The binder covered a largely helical face of a Pseudomonas RelE/ParE family toxin, from a type II toxin-antitoxin system. Leucines and isoleucines made up much of this surface, with charged side chains and a short stretch of strand alongside.

The target's sequence: MRTIALTEKARSDLLSIHEYYVANAGPKVAAGIILHLLEKLDPLTIFSSMGRPALRPGVRELVFVRYPFLALYRINDQEIQVIRIRHQRNA

The starting binder, a nanobody: DVQLVESGGGVVQPGGSLRLSCVASGYSFLSLIMGWYRQAPGKEREKVAHIIPVVYADYADSAKGRFTISRDESKNTVYLQMNSLRPEDTAAYYCRADSRRYKRTYWGQGTLVTVSS

Backbone model:
Amino acid sequence: MRTIALTEKARSDLLSIHEYYVANAGPKVAAGIILHLLEKLDPLTIFSSMGRPALRPGVRELVFVRYPFLALYRINDQEIQVIRIRHQRNA
Amino acid sequence: DVQLVESGGGVVQPGGSLRLSCVASGYSFLSLIMGWYRQAPGKEREKVAHIIPVVYADYADSAKGRFTISRDESKNTVYLQMNSLRPEDTAAYYCRADSRRYKRTYWGQGTLVTVSS
């Protein structure tokens, strides 16, 4: 079973999402949203390929259903490295 | 299931420092709310600190300015750095994990901290 590591950019992305929801829904709801996103990443420790290939070689993306974000990640020998949490734009 | 194993307790003089570690095992570490509680002899167990991953840490008044909770997701470990220890900090220290998804609370078996001259 692999562990999950968050890069500094991924941490910063999550903090920005948290700040947005604090302003729009309050701190309790915002913390719950962050915890929800992290809960959806947990299965990658077992099912590392459950996301889809991203444009960049070696990078995969996991699309969140409930909130308009996706996680960019790569699979290393011992860990799942989450690189970014980005807003999924609707055109 | 999550299993929690604490370490780092011991005997220290007043003003000293200790670093407690709690290693979590199981598949669901990243989303766990992790915390430290303590129970002195004859007292109820009380919160010392907790950390919501990425977002923030929260401390009991007795811990503010002296204790720091932190996480290392790559090691599935949460720490409690305890500085400026006082005799009233003597207690068994317990690691706690809460899973909101499964509505479960997990406890470690505890590590003893004794602060005495």

Residues are numbered sequentially along each chain, not by an antibody scheme. All structures and binding outcomes here were predicted by computer, and none was measured. Each candidate was made from the best design so far, called the working design, and compared with it.

The first candidate had lysine in place of Ser31, a CDR1 residue that lay against the target's Leu38 and Glu39 and hydrogen-bonded to its Asp42. With this mutation, predicted association deteriorated sharply. No reliable bound arrangement emerged. Despite the acids nearby, lysine was probably too long for the space.

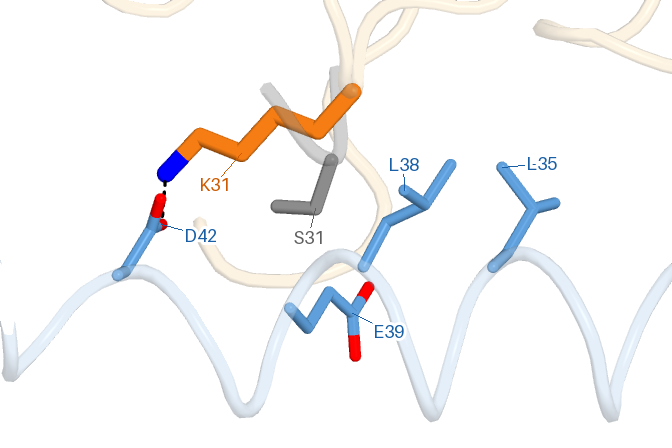
Lysine in place of Ser31 near target Leu35, Leu38, Glu39 and Asp42, with the old side chain gray, the new one orange and target residues blue. Throughout, dashed lines are the polar contacts of just the one model drawn; a bond that most other predictions lack is treated as absent in the text.

Next came lysine in place of Tyr27, whose ring rested on the target's Ile46 from CDR1. Carrying it, the binder was expected to track the working design closely. The lysine found no lasting partner, suggesting that the ring contributed little in this design. Tyrosine stayed.

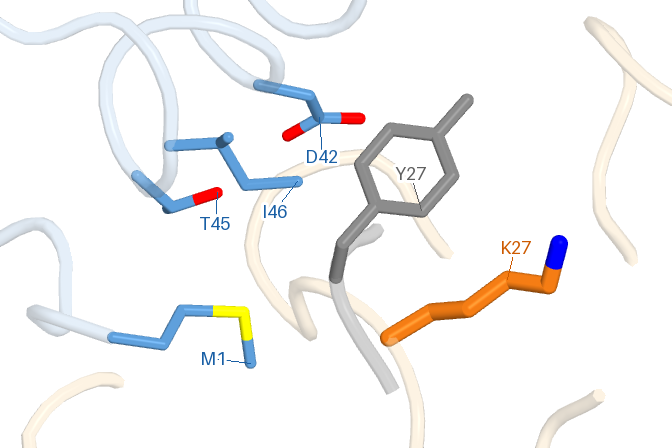
Lysine in place of Tyr27, with target Met1, Asp42, Thr45 and Ile46.

Tyrosine was then tried in place of Ile33, a CDR1 contact for the target's Leu35. In predicted standing, this candidate fell below the working design. It could not be placed on the target with confidence, perhaps because the large ring did not fit where a compact side chain had.

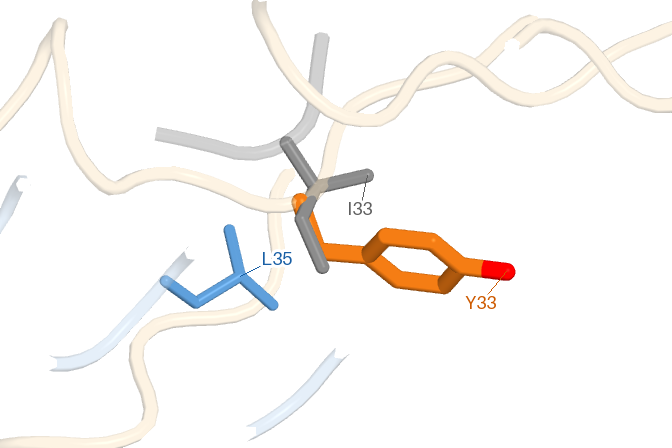
Tyrosine in place of Ile33, with target Leu35.

Glycine in place of Ser31 removed the side chain that met the target's Leu38, Glu39 and Asp42. The result was a looser predicted binder than the working design. Glycine only grazed target Leu35 and Glu39, the hydrogen bond was gone, and the binder's Leu30 lost target Leu6. Serine apparently did more than stay out of the way.

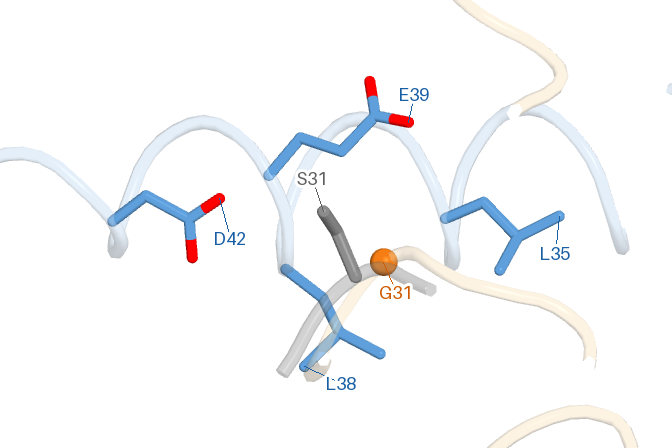
Glycine in place of Ser31, with target Leu35, Leu38, Glu39 and Asp42.

In CDR3, alanine went in place of Arg101, which leaned on the target's Glu39 but also lay near its positively charged Lys40. Relative to the working design, computed affinity was raised. Alanine scarcely reached Glu39, while the binder's neighboring Arg100 now settled against that glutamate. Relief of charge repulsion and better access for Arg100 may both have helped. This candidate became the working design.

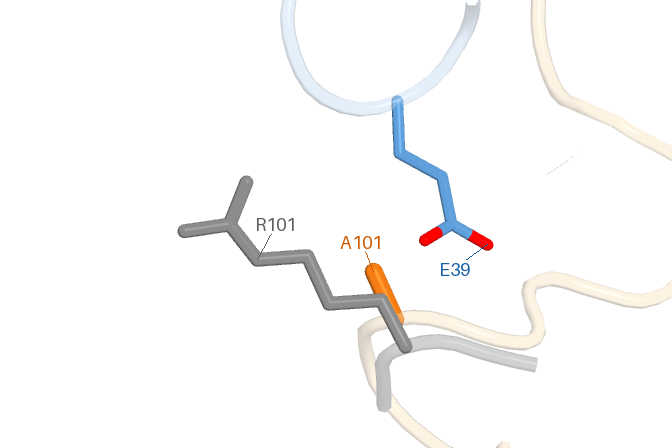
Alanine in place of Arg101, with target Glu39.

Threonine in place of Ile33 changed the binder's contact with target Leu35. With it, modelled association seemed to deteriorate. Threonine hardly touched the leucine. It branches like isoleucine but is shorter and polar, so it likely made a poorer cover for a hydrocarbon surface.

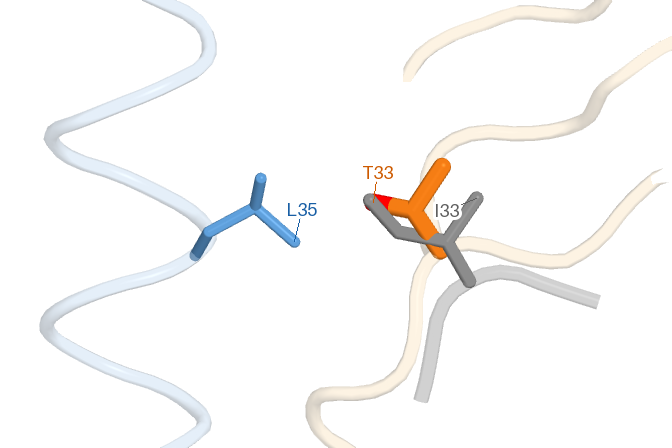
Threonine in place of Ile33, with target Leu35.

Another candidate put histidine in place of Ser31, against the target's Leu38, Glu39 and Asp42. With histidine included, the binder was predicted to underperform the working design. The ring kept serine's contacts, hydrogen bond included, but the binder's Leu30 lost target Leu41, and its Arg100 lost packing and a salt bridge with target Glu39. The extra bulk seemed to be accommodated at its neighbors' expense.

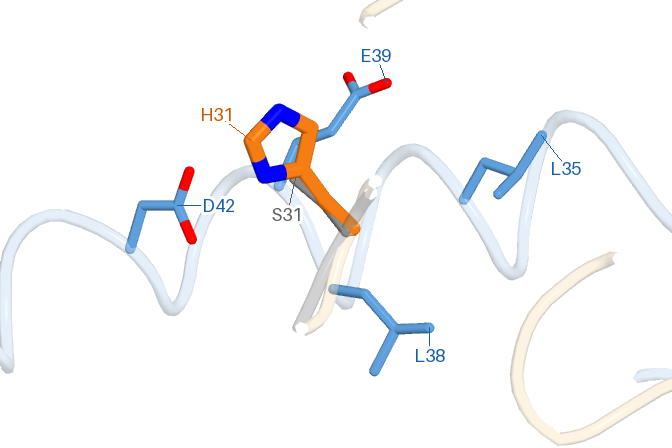
Histidine in place of Ser31, with target Leu35, Leu38, Glu39 and Asp42.

Threonine was tested in place of Arg100. This CDR3 arginine lay along the target's Leu35 and Glu39, formed the salt bridge with Glu39 and hydrogen-bonded to the backbone of target Gly32. The candidate ranked behind the working design in predicted binding. Only a faint contact with Glu39 remained, presumably because threonine had neither the reach nor the charge to do more.

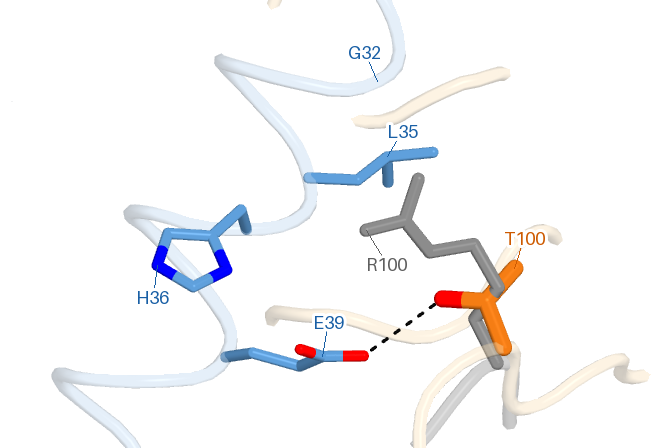
Threonine in place of Arg100, with target Gly32, Leu35, His36 and Glu39.

In CDR2, glutamate was evaluated in place of Ile52, another partner of the target's Leu35. The resulting binder was modelled as looser than the working design. Glutamate merely brushed target Ala31, and the binder's Val55 lost target Ile34. A carboxylate is costly to strip of water and probably found no compensation beside a leucine.

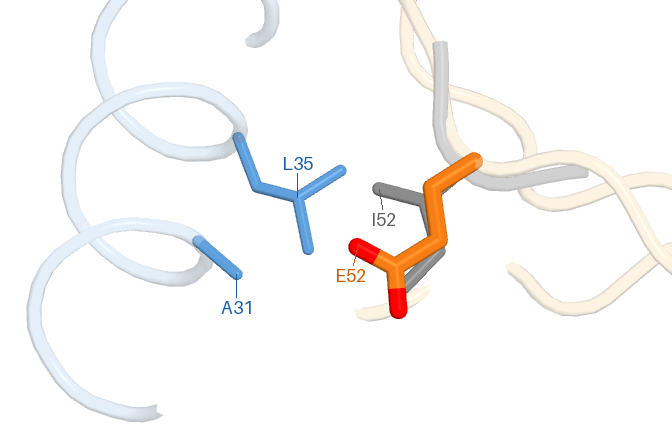
Glutamate in place of Ile52, with target Ala31 and Leu35.

Arginine in place of Leu30 altered a CDR1 side chain that nestled among the target's Ile4, Leu6, Leu38 and Leu41. Predicted affinity dropped far below that of the working design. No dependable complex was obtained. A long, charged side chain was likely incompatible with this hydrophobic cluster between strand and helix.

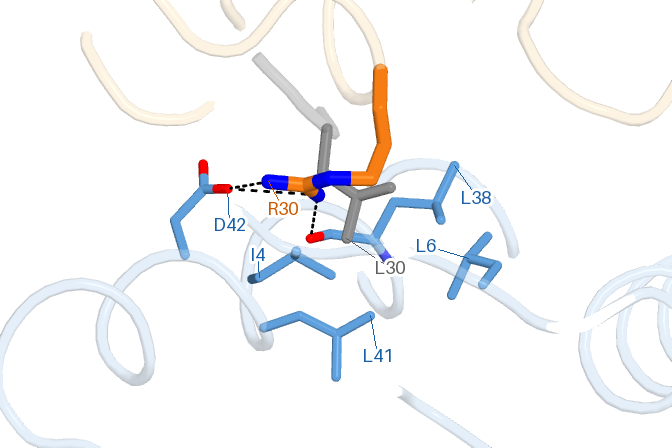
Arginine in place of Leu30, with target Ile4, Leu6, Leu38, Leu41 and Asp42.

The next mutation was isoleucine in place of Pro53, which sat in CDR2 against the target's Leu35 and Leu38. With it, predicted association weakened. Isoleucine kept Leu38 but traded Leu35 for target Ile34, while the binder's Val55 gained target Leu15 and its Val54 lost target Leu14. This reshuffling suggested that proline's rigid ring had helped position the loop.

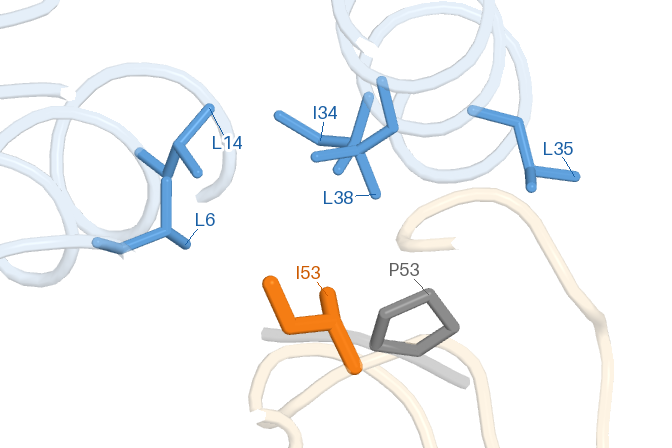
Isoleucine in place of Pro53, with target Leu6, Leu14, Ile34, Leu35 and Leu38.

Phenylalanine was put in place of Tyr27, which at this stage only skimmed the target's Met1 and Asp42. Carrying it, the binder was expected to keep pace with the working design. The new ring lightly touched Met1, and the missing hydroxyl seemed to matter little. Tyrosine was retained.

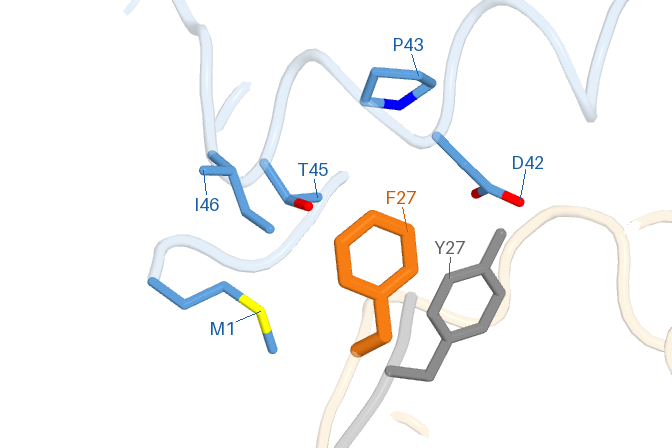
Phenylalanine in place of Tyr27, with target Met1, Asp42, Pro43, Thr45 and Ile46.

Serine in place of Ile33 shortened the side chain facing target Leu35. In predicted standing, the candidate trailed the working design. Serine still contacted Leu35, but the binder's Leu30 lost target Leu41, and its Arg100 lost the hydrogen bond to target Gly32. Taken with tyrosine and threonine, this pointed to a need for a medium-sized, nonpolar side chain.

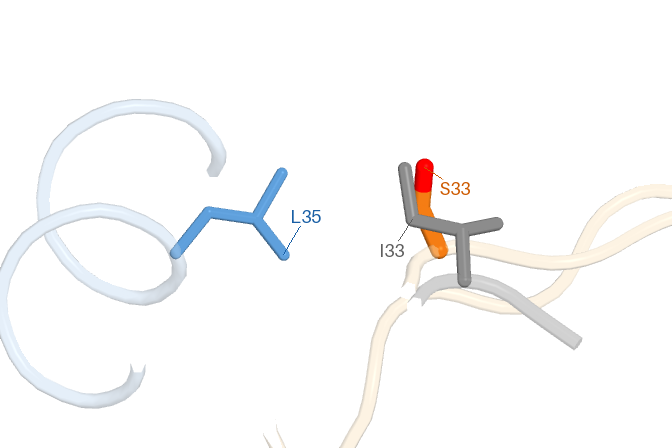
Serine in place of Ile33, with target Leu35.

Arginine was next evaluated in place of Val55, a CDR2 residue resting on the target's His18 and Ile34. The outcome was a much looser predicted binder than the working design. Its position on the target was too uncertain to read contacts from. Arginine's length and charge plausibly clashed with a spot that a small hydrophobic group had filled.

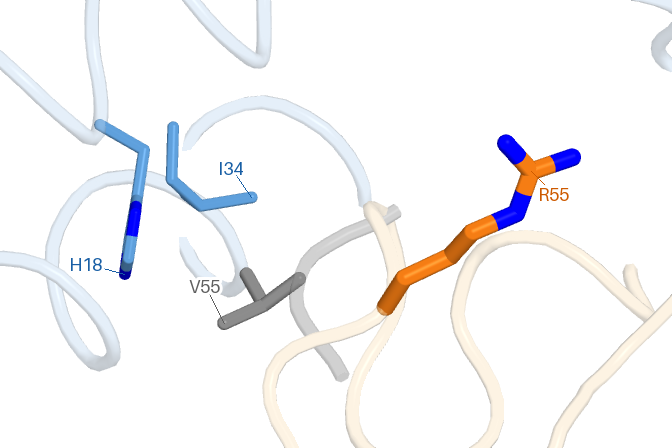
Arginine in place of Val55, with target His18 and Ile34.

Back in CDR1, glycine went in place of Ser28, which touched and hydrogen-bonded to the target's Asp42. Relative to the working design, computed affinity was greatly raised. Glycine made little contact with Asp42, but the binder's Tyr27 now pressed against both Asp42 and target Pro43. Glycine's small size and backbone freedom may have let the loop seat more closely, outweighing the lost hydrogen bond. The mutation joined Ala101 in the working design.

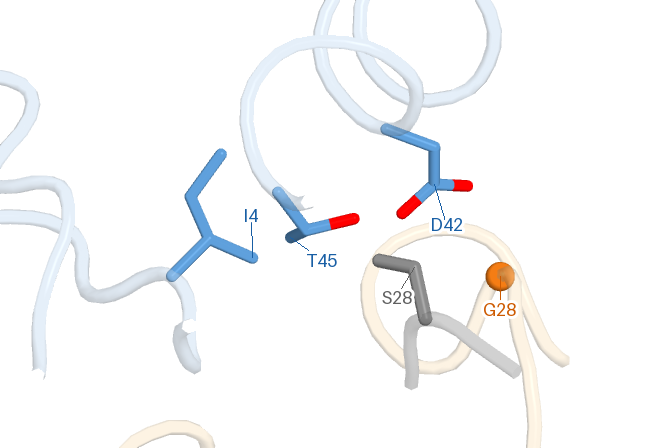
Glycine in place of Ser28, with target Ile4, Asp42 and Thr45.

Methionine was tried in place of Leu32, a CDR1 residue with no persistent target contact. With this mutation, predicted association improved. Methionine also stayed clear of the target, so the contacts did not explain the gain, though an effect on the loop's shape was possible. It was carried forward into the working design.

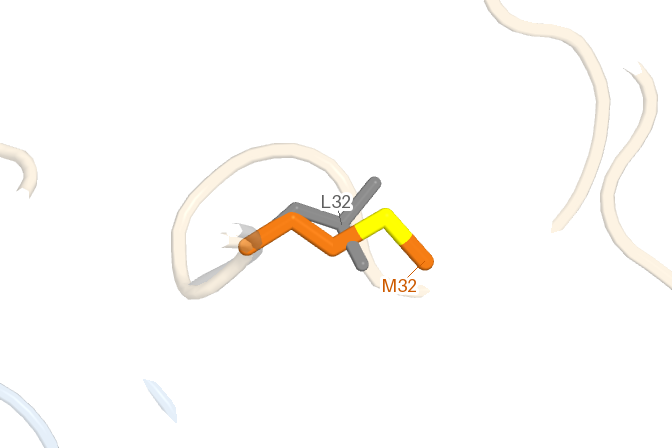
Methionine in place of Leu32, with no target residue close enough to be drawn.

Tryptophan was then put in place of Tyr27, which by now lay against the target's Met1, Asp42, Pro43 and Ile46. With tryptophan included, the binder was expected to underperform the working design. The larger ring touched the same residues, leaving the cause unclear. The position's earlier tolerance had been seen before Gly28, when tyrosine was less engaged.

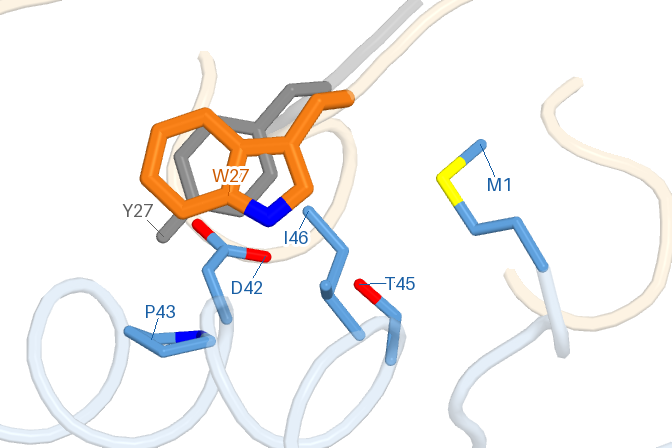
Tryptophan in place of Tyr27, with target Met1, Asp42, Pro43, Thr45 and Ile46.

Threonine in place of Leu30 changed the residue that packed among target Ile4, Leu6, Leu38 and Leu41 and whose backbone hydrogen-bonded to target Asp42. The candidate stood far behind the working design in predicted binding. Threonine held only Ile4, and the binder's Val54 lost target Ile34. Like the arginine result, this implied that the cluster needed a hydrophobic side chain of about leucine's size.

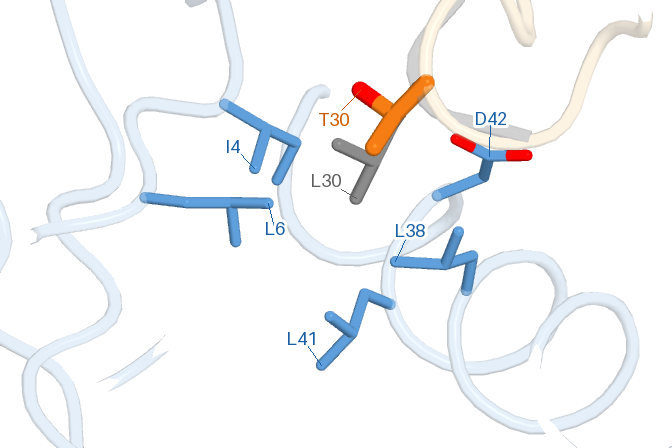
Threonine in place of Leu30, with target Ile4, Leu6, Leu38, Leu41 and Asp42.

Leucine was evaluated in place of Val54, a CDR2 contact for the target's Leu14, Leu15 and Ile34. The resulting binder was predicted to be looser than the working design. Leucine left those partners for target Leu6, Arg11 and Leu38. Although still hydrophobic, the longer side chain apparently could not occupy valine's niche.

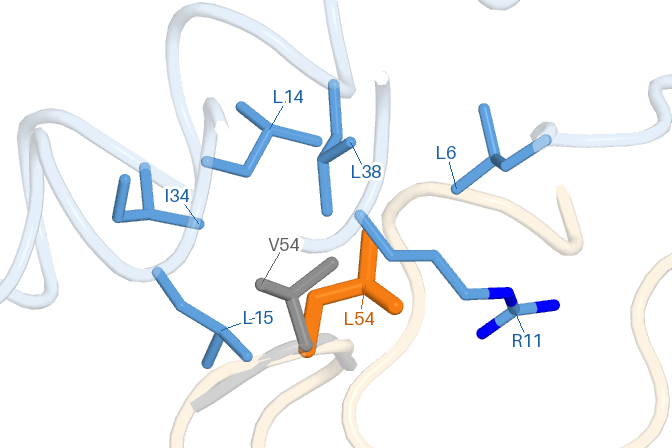
Leucine in place of Val54, with target Leu6, Arg11, Leu14, Leu15, Ile34 and Leu38.

The best design overall thus carried glycine in place of Ser28, methionine in place of Leu32 and alanine in place of Arg101. Its predicted binding was far better than the starting design's, and its interface was modelled with confidence.

Its sequence: DVQLVESGGGVVQPGGSLRLSCVASGYGFLSMIMGWYRQAPGKEREKVAHIIPVVYADYADSAKGRFTISRDESKNTVYLQMNSLRPEDTAAYYCRADSRAYKRTYWGQGTLVTVSS

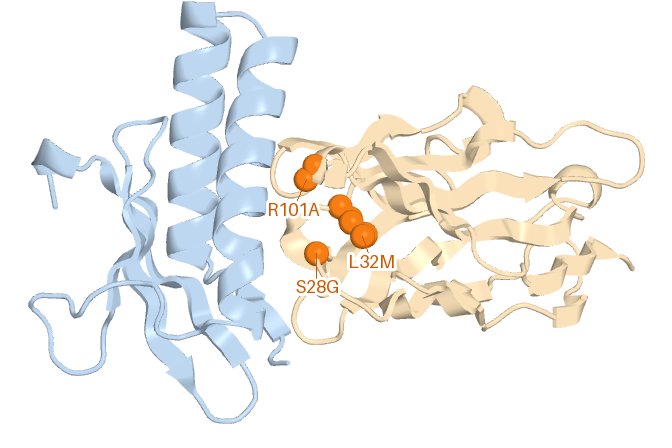
The whole final complex, with the target pale blue, the binder pale orange and the side chains that differ from the start as orange spheres.

For this target, the predictions favored a closely fitted hydrophobic center. The binder's Leu30 filled the cluster of target Ile4, Leu6, Leu38 and Leu41, and its Ile33, Ile52 and Pro53 gathered around target Leu35. Its small Val54 and Val55 covered target Leu14, Leu15, His18 and Ile34. Charged, polar or larger replacements, wherever tried at these positions, lowered predicted binding.

Around that center, the predictions favored a small hydrogen-bonding serine at binder position 31 for target Asp42, and a long, positive arginine at 100 for target Glu39. The binder's framework Glu73 paired with target Arg11, but was never varied. Glycine was preferred at binder position 28, beside tyrosine rather than tryptophan at 27, as were methionine at 32 and alanine at 101. The features to avoid were charge in the hydrophobic center, bulk at position 31 and, probably, a positive side chain close to the target's Lys40.